Mutation trials on a minibinder against a hemerythrin domain-containing protein

The target was a hemerythrin domain-containing protein from a Parendozoicomonas species.

Target sequence, possibly one domain of the protein: MNCVNQCYFDQAKIRPVGQISVYPGFSSYDERLTKVLNHEHREILATYIELSLGCKKGNANNGQLLVRFTNQLKNHFILEDSKLYPNLFKGLKEYPSSKAIIENVSMRMHNASQKIAQFLQETKSTEMCDRDWSHFEIKLSAIGKSLKERVDLEEQVLFPIYDDLHHF

Starting binder sequence: SESEEESERSIAAMLPFLRLIAEAVGDEDVTEFVAEIEEVASSDSPDRVEGARELRRRLPELDQPGVDILLAVGLRRLIRAAQ

This is the structural model for those sequences.
């Protein structure tokens, strides 16, 4: 049975014979984005380590380190939510099978993302001067694990996907 | 070297992602295709590059819109890491 006639009715979401699907949601690729995001991860990690040590050993600058850390996180997530994730998820969600994959990835990140968001809400600047840093170190350690889980998934899987998607 | 270590890390990270694809989709043909990719990934270069290129040529036959793009990304990493 010859299926050649299907080629005459092809649409953006219908794959031509002998070809893989076209990625419809990737309209602009920023070749520098994942390098910028990687750099931000390193800055966030460095600040996290300094703050963690300051909480354990005492540091007059803990308040300033905390403000720097939370601003780094907020600005980082704004960049990811505006430039990274729209390109990763929008186009793949248009295909039923890859939608299932995106939902699975989203569930894996959900717990880590919730913990980080709760941490940011709870560390409002008005509590900086009176903070019990030894108690706070426990919270900081917990979100450090959540942050690492998110960063590892992004750097090992999602950033490489972003860099490769524009070829399809 | 750092470049060589980065390539090995990229390949190592790809395998759990490919398994996630197979599990999330639950299609027998996708699962088998991922298993073939995993076998190719464990091969020595240049057999890995040739195997990945062969699987890339077969990928359209899978007829899995969206998933085929992600599998192509995985195959591209195998080819690029060997170069």
């Amino acid at each position: 049975m010859n299926c050649v006639n299907q080629c005459y009715f092809d649409q953006a979401k219908i794959r031509p014979v002998g070809q893989i699907s076209v990625y419809p949601g990737f309209s602009s690729y920023d070749e520098r984005l994942t390098k910028v995001l990687n750099h931000e991860h390193r800055e966030i990690l460095a600040t996290y380590i300094e703050l963690s040590l300051g909480c354990k050993k005492g540091n007059a600058n803990n308040g300033q380190l905390l403000v720097r850390f939370t601003n780094q996180l907020k600005n980082h997530f704004i960049l990811e939510d505006s430039k990274l994730y729209p390109n990763l998820f929008k186009g793949l969600k248009e295909y039923p099978s890859s939608k299932a994959i995106i939902e699975n990835v989203s569930m894996r990140m959900h717990n880590a993302s919730q913990k980080i968001a709760q941490f940011l809400q709870e560390t409002k600047s008005t509590e900086m001067c009176d903070r019990d840093w030894s108690h706070f170190e426990i919270k900081l350690s917990a979100i450090g694990k959540s942050l690492k889980e998110r960063v590892d998934l992004e750097e090992q899987v999602l950033f490489p996907i972003y860099d490769d998607l524009h070829h399809f | 070297s750092e470049s060589e270590e980065e390539s090995e890390r990229s390949i190592a990270a790809m395998l759990p992602f490919l398994r996630l694809i197979a599990e999330a989709v639950g299609d027998e043909d996708v699962t088998e295709f991922v298993a073939e990719i995993e076998e190719v990934a464990s091969s020595d270069s240049p057999d890995r590059v040739e195997g990945a290129r062969e699987l890339r040529r077969r990928l359209p036959e899978l007829d899995q819109p969206g998933v085929d793009i992600l599998l192509a990304v995985g195959l591209r990493r195998l080819i690029r890491a060997a170069q």

All structures and effects were computed, with outcomes drawn from comparisons of predicted complexes, and none was measured.

The first trial put glutamate in place of the binder's Leu20 and proline in place of Glu28. Leu20, in helix 1, had rested against the target's Val105 and Arg108, while Glu28, in helix 2, had no lasting contact. The pair was predicted to be deleterious, and the starting design was kept. The variant could not be placed confidently. Proline may have disturbed helix 2, but the two effects were not separated.

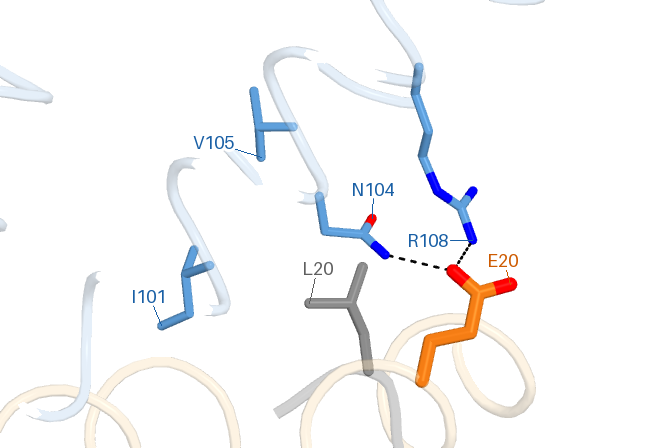
Glutamate in place of Leu20 near the target's Ile101, Asn104, Val105 and Arg108, with the old side chain gray, the new one orange and target residues blue. Each close-up shows one of several predicted models, with close polar atoms joined by dashes; only those that persist from model to model count as bonds in the text.

The second trial again put glutamate in place of Leu20, now with tryptophan in place of Met14, a helix 1 residue without steady target contact. Predicted affinity increased greatly, and this became the best design so far. Trp14 lay against the target's Val157 and Ile161 and hydrogen-bonded to the Gln156 backbone, while Glu20 formed a salt bridge with the target's Arg108. Added hydrophobic burial and charge pairing probably outweighed the loss of bonds from the binder's Pro60 and Asp63 to the target's Arg15, though neither mutation could be credited alone. The earlier setback therefore seemed to reflect Pro28 or the absence of Trp14.

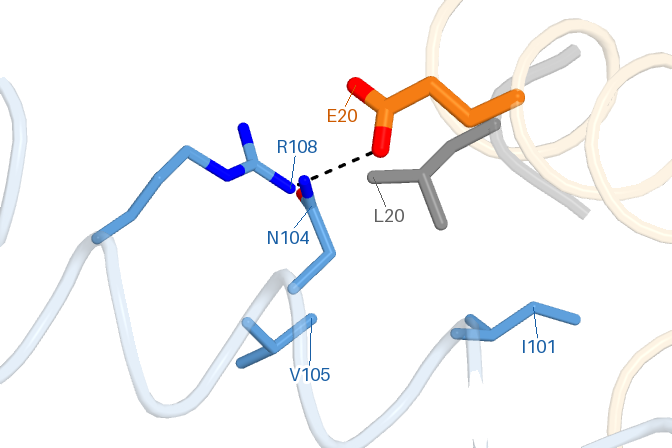
Glutamate in place of Leu20, with the target's Ile101, Asn104, Val105 and Arg108.

In helix 4, the third trial placed histidine at Val73 and methionine at Arg77. The valine had contacted the target's Ile161, Asp164 and Phe168, and the arginine its Pro160. This variant scored far below the best design so far, with no reliable pose. A larger, polar ring may have fitted the valine's mostly nonpolar site poorly, although methionine could also have contributed.

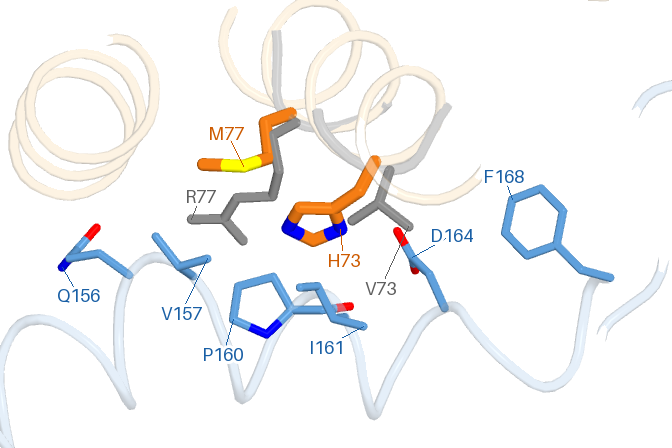
Histidine at 73 and methionine at 77, laid onto the earlier pose beside the target's Gln156, Val157, Pro160, Ile161, Asp164 and Phe168.

The fourth trial tested glutamate alone in place of Asp68. This helix 4 aspartate had touched the target's Ile20 and Ser21, hydrogen-bonding to both the backbone and side chain of the serine. Predicted affinity fell sharply, and the binding position became uncertain. Since the charge was unchanged, the extra methylene probably put the carboxylate out of register with Ser21.

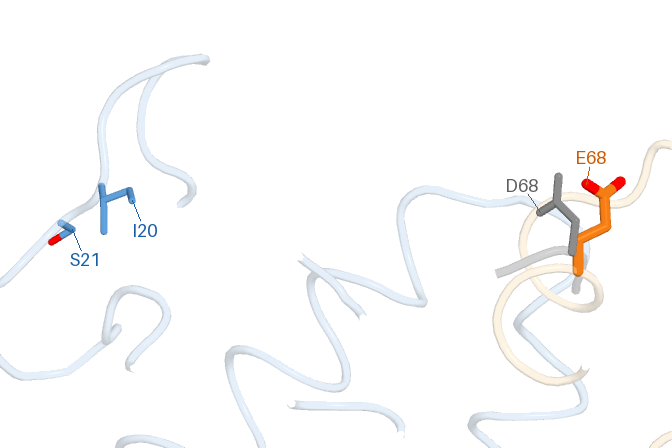
Glutamate in place of Asp68, with the target's Ile20 and Ser21.

Histidine replaced the same aspartate in the fifth trial, together with alanine in place of Ser10, which had only grazed the target's Gln156. The combination came out far behind in the prediction. Ala10 still grazed Gln156, but His68 made no stable contact and the binder shifted. Its Arg9 gained salt bridges to the target's Asp152 and Glu155, while Trp14 and Phe17 left the target's Ile161. Losing the hydrogen bonds to Ser21 may have allowed this movement.

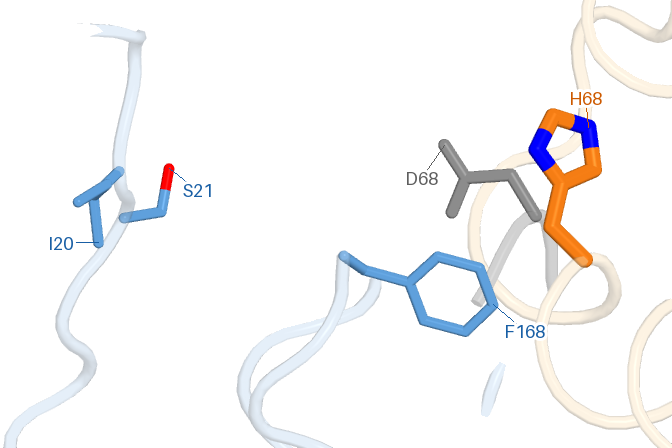
Histidine in place of Asp68, with the target's Ile20, Ser21 and Phe168.

The sixth trial introduced glutamate in place of Arg9, which had brushed the target's Gln156, and proline in place of Ile69, which had nestled against its Ser21, Tyr23 and Phe168. The pair was predicted to be strongly deleterious and gave no dependable complex. Proline lacks a backbone amide hydrogen and may have distorted helix 4 beside Asp68, though the charge reversal could also have mattered.

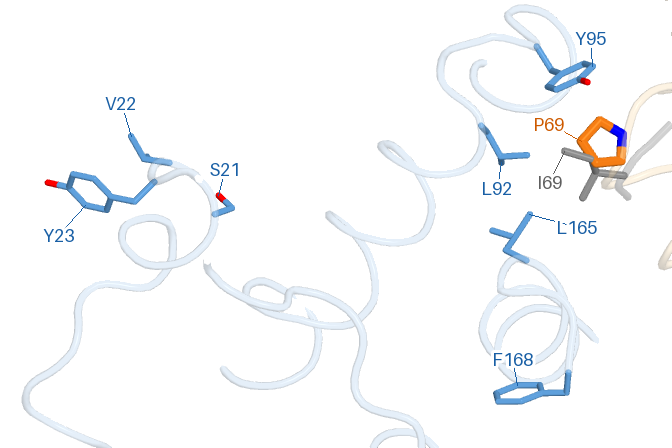
Proline in place of Ile69 among the target's Ser21, Val22, Tyr23, Leu92, Tyr95, Leu165 and Phe168.

Glutamine in place of Ala24 and tryptophan in place of Arg76 made up the seventh trial. Ala24 had contacted the target's Ile101, and Arg76 had formed a salt bridge with its Asp164 and a hydrogen bond with His167. Predicted affinity was much lower, and the pose was unresolved. Tryptophan could not supply the charge pair, and glutamine may have crowded Ile101.

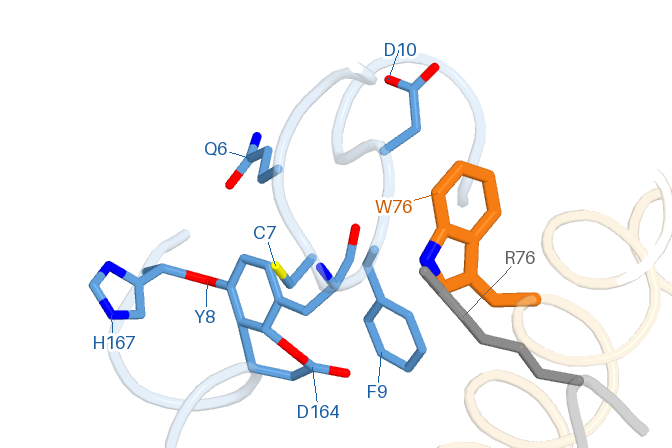
Tryptophan in place of Arg76, with the target's Gln6 through Asp10, Asp164 and His167.

The eighth trial put glycine in place of Ala13, which had sat against the target's Gln156. This variant scored far below the best design so far and could not be positioned with confidence. Removing the methyl group probably cost a small contact and loosened helix 1 next to Trp14.

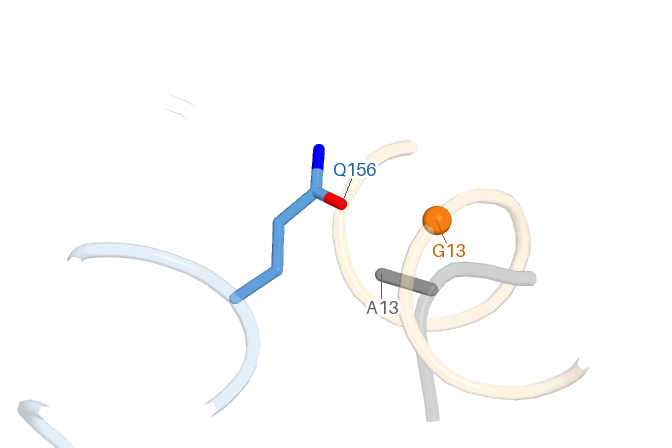
Glycine in place of Ala13, with the target's Gln156.

In the ninth trial, methionine took the place of Pro65, a loop residue resting on the target's Tyr95. Predicted affinity decreased greatly, and no trustworthy pose emerged. The rigid proline ring may have both suited the aromatic surface and shaped the approach to helix 4.

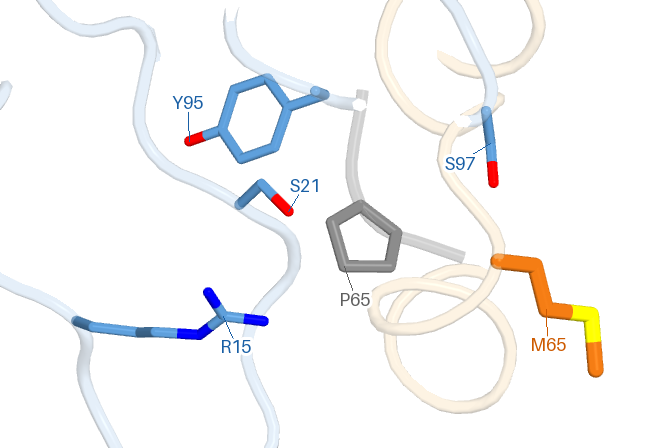
Methionine in place of Pro65, laid onto the earlier pose near the target's Arg15, Ser21, Tyr95 and Ser97.

The tenth trial combined alanine in place of Arg9, at the fringe of the target's Gln156, with serine in place of Asp68, the partner of its Ser21. The variant came out far behind in the prediction, with an uncertain placement. Although Ala9 was not tested alone, the results with glutamate, histidine and serine all suggested that position 68 needed both the reach and the carboxylate of aspartate.

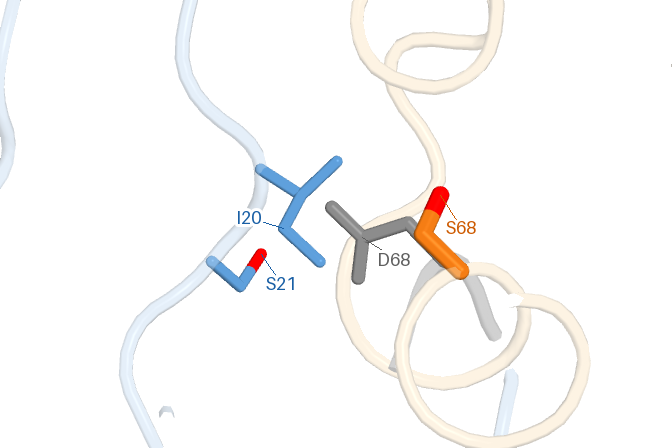
Serine in place of Asp68, laid onto the earlier pose beside the target's Ile20 and Ser21.

The eleventh trial used serine in place of Asp63, a loop residue now only skimming the target's Arg15, and methionine in place of Val67, which had met its Ser97 from helix 4. Predicted affinity dropped steeply, leaving the pose in doubt. Methionine may have been too long for the site, or removing the charge near Arg15 may have been costly.

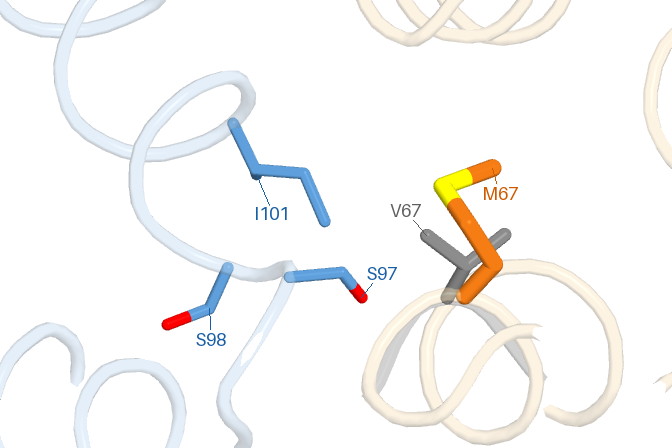
Methionine in place of Val67, with the target's Ser97, Ser98 and Ile101.

The twelfth trial put valine in place of Phe17 and phenylalanine in place of Pro60. Phe17 had spanned the target's Ile101, Val157 and Ile161, while Pro60, in helix 3, had lain along its Gly18, Gln19 and Ile20. These mutations were predicted to be highly deleterious, with no convincing pose. Valine probably underfilled the hydrophobic patch, and the new ring may have crowded the target loop.

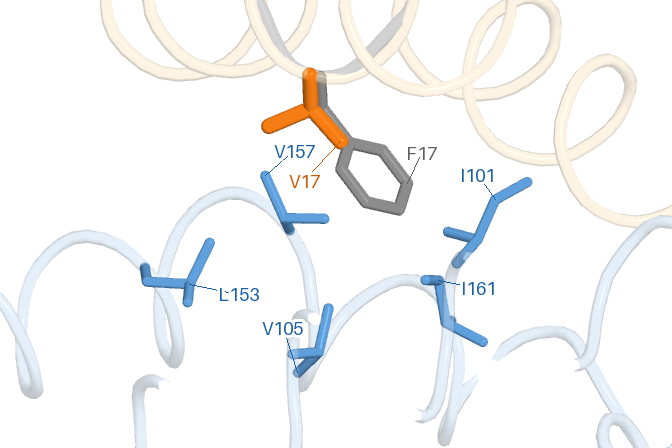
Valine in place of Phe17, laid onto the earlier pose with the target's Ile101, Val105, Leu153, Val157 and Ile161.

The thirteenth trial introduced isoleucine in place of Ser10, marginally touching the target's Gln156, and leucine in place of Val49, a helix 3 residue without regular target contact. The variant scored above the best design so far and replaced it. Neither new residue added contacts. Elsewhere, the binder's Asp63 regained its salt bridge with the target's Arg15 and Val73 reached Pro160, while Arg56 drew back from the target's Ile20. These small shifts did not clearly explain the gain.

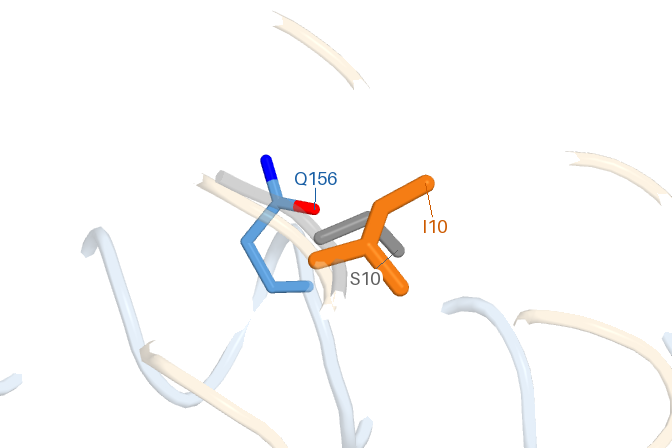
Isoleucine in place of Ser10, with the target's Gln156.

Asparagine in place of Phe17 was paired with tryptophan in place of Arg56 in the fourteenth trial. Phe17 had covered the target's hydrophobic patch, whereas Arg56, in helix 3, had scarcely reached its Ile20. Predicted affinity was far lower, and the complex was poorly defined. As with valine, losing the large nonpolar ring at 17 was a plausible but unisolated cause.

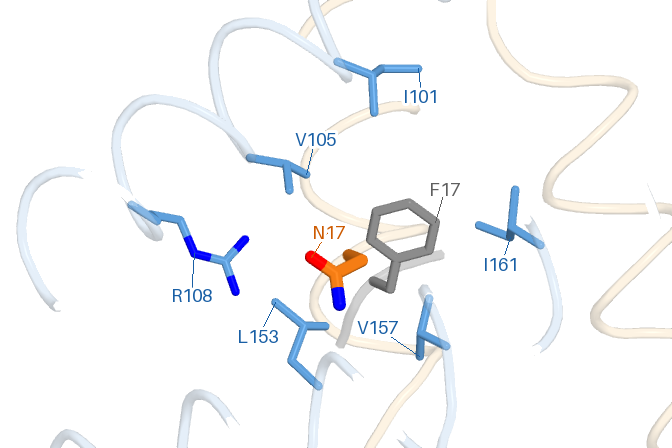
Asparagine in place of Phe17, laid onto the earlier pose with the target's Ile101, Val105, Arg108, Leu153, Val157 and Ile161.

The fifteenth trial placed tyrosine at the lightly engaged Arg56 and leucine at Arg76, which had been salt-bridged to the target's Asp164. This pair came out well behind in the prediction. Neither new residue held a contact, and the binder moved, taking Phe17 off the target's Ile161 and Leu59 off its Ile20. Both replacements tried at 76 removed the positive charge, suggesting that the salt bridge helped hold the pose.

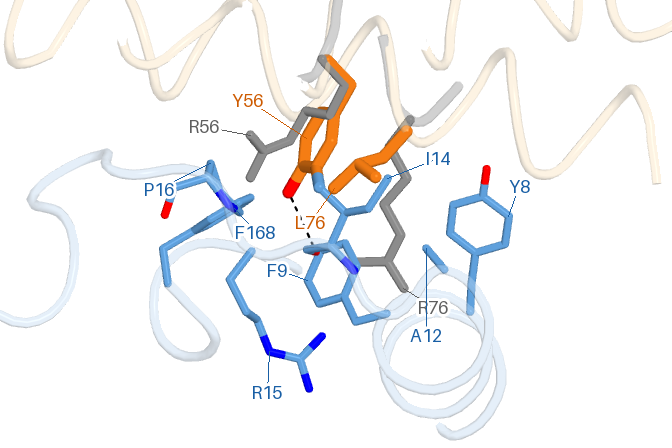
Leucine at 76 and tyrosine at 56, with the old binder laid onto the new pose near the target's Tyr8, Phe9, Ala12, Ile14, Arg15, Pro16 and Phe168.

The sixteenth trial put lysine in place of Leu59 and valine in place of Pro60, helix 3 neighbors that had both contacted the target's Ile20. The variant scored far below the best design so far. Both positions lost contact, and in the shifted pose the binder's Asp68 also left Ile20 and Val67 left the target's Ser97. A charged lysine probably suited the isoleucine poorly, and valine may not have reproduced the proline's fit.

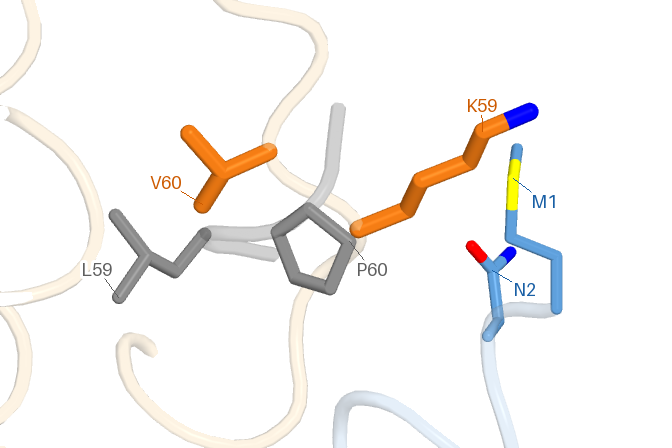
Lysine at 59 and valine at 60, with the old binder laid onto the new pose near the target's Met1 and Asn2.

The seventeenth trial tested glutamine in place of Arg77, which had leaned on the target's Pro160. The mutation was predicted to be beneficial and was kept. Gln77 preserved that contact, while the binder's Arg56 returned to the target's Ile20 and Asp63 lost its salt bridge with Arg15. Positive charge thus seemed unnecessary at 77, but the contacts gave no clear reason for the improvement.

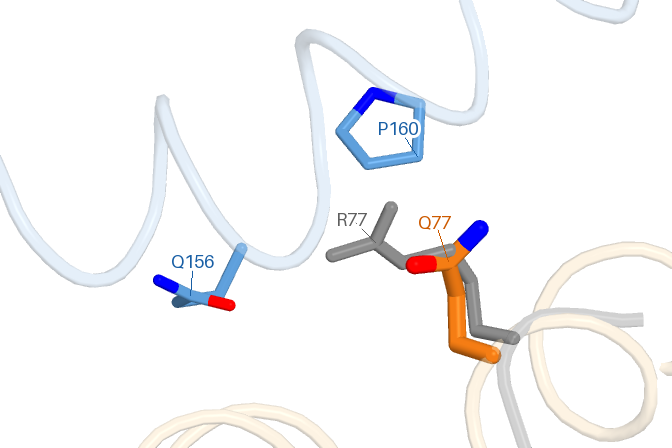
Glutamine in place of Arg77, with the target's Gln156 and Pro160.

This design was the best overall, carrying Ile10, Trp14, Glu20, Leu49 and Gln77. It scored far above the start, with a confidently predicted interface.

Final binder sequence: SESEEESERIIAAWLPFLREIAEAVGDEDVTEFVAEIEEVASSDSPDRLEGARELRRRLPELDQPGVDILLAVGLRQLIRAAQ

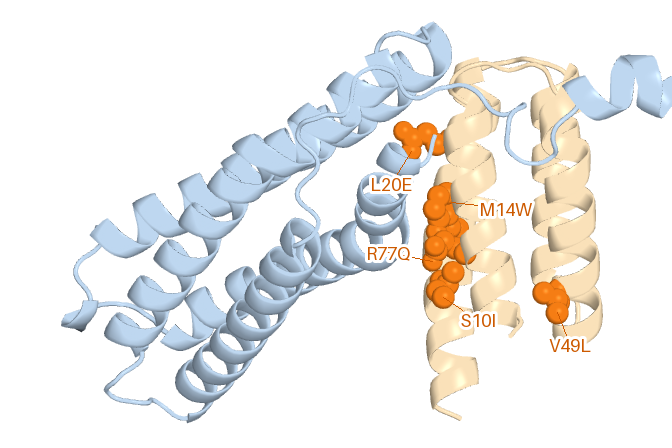
The final complex, with the target pale blue, the binder pale orange and side chains differing from the start as orange spheres.

Overall, the predictions favored large aromatic residues at binder positions 14 and 17 over the target's patch of Ile101, Val157 and Ile161, flanked by alanines at 13 and 24. They favored complementary charges nearby, with Glu20 facing the target's Arg108 and Arg76 facing its Asp164, and specifically aspartate at 68 for the target's Ser21. The binder's Leu59, Pro60, Pro65, Val67, Ile69 and Val73 supplied nonpolar packing, and neutral glutamine sufficed at 77. Glycine at 13, methionine at 65 and glutamate at 68 were each disfavored alone. On the weaker evidence of paired mutations, the predictions also argued against shrinking Phe17, removing the charge at 76, introducing helical prolines, and putting polar or bulkier side chains at the close nonpolar contacts.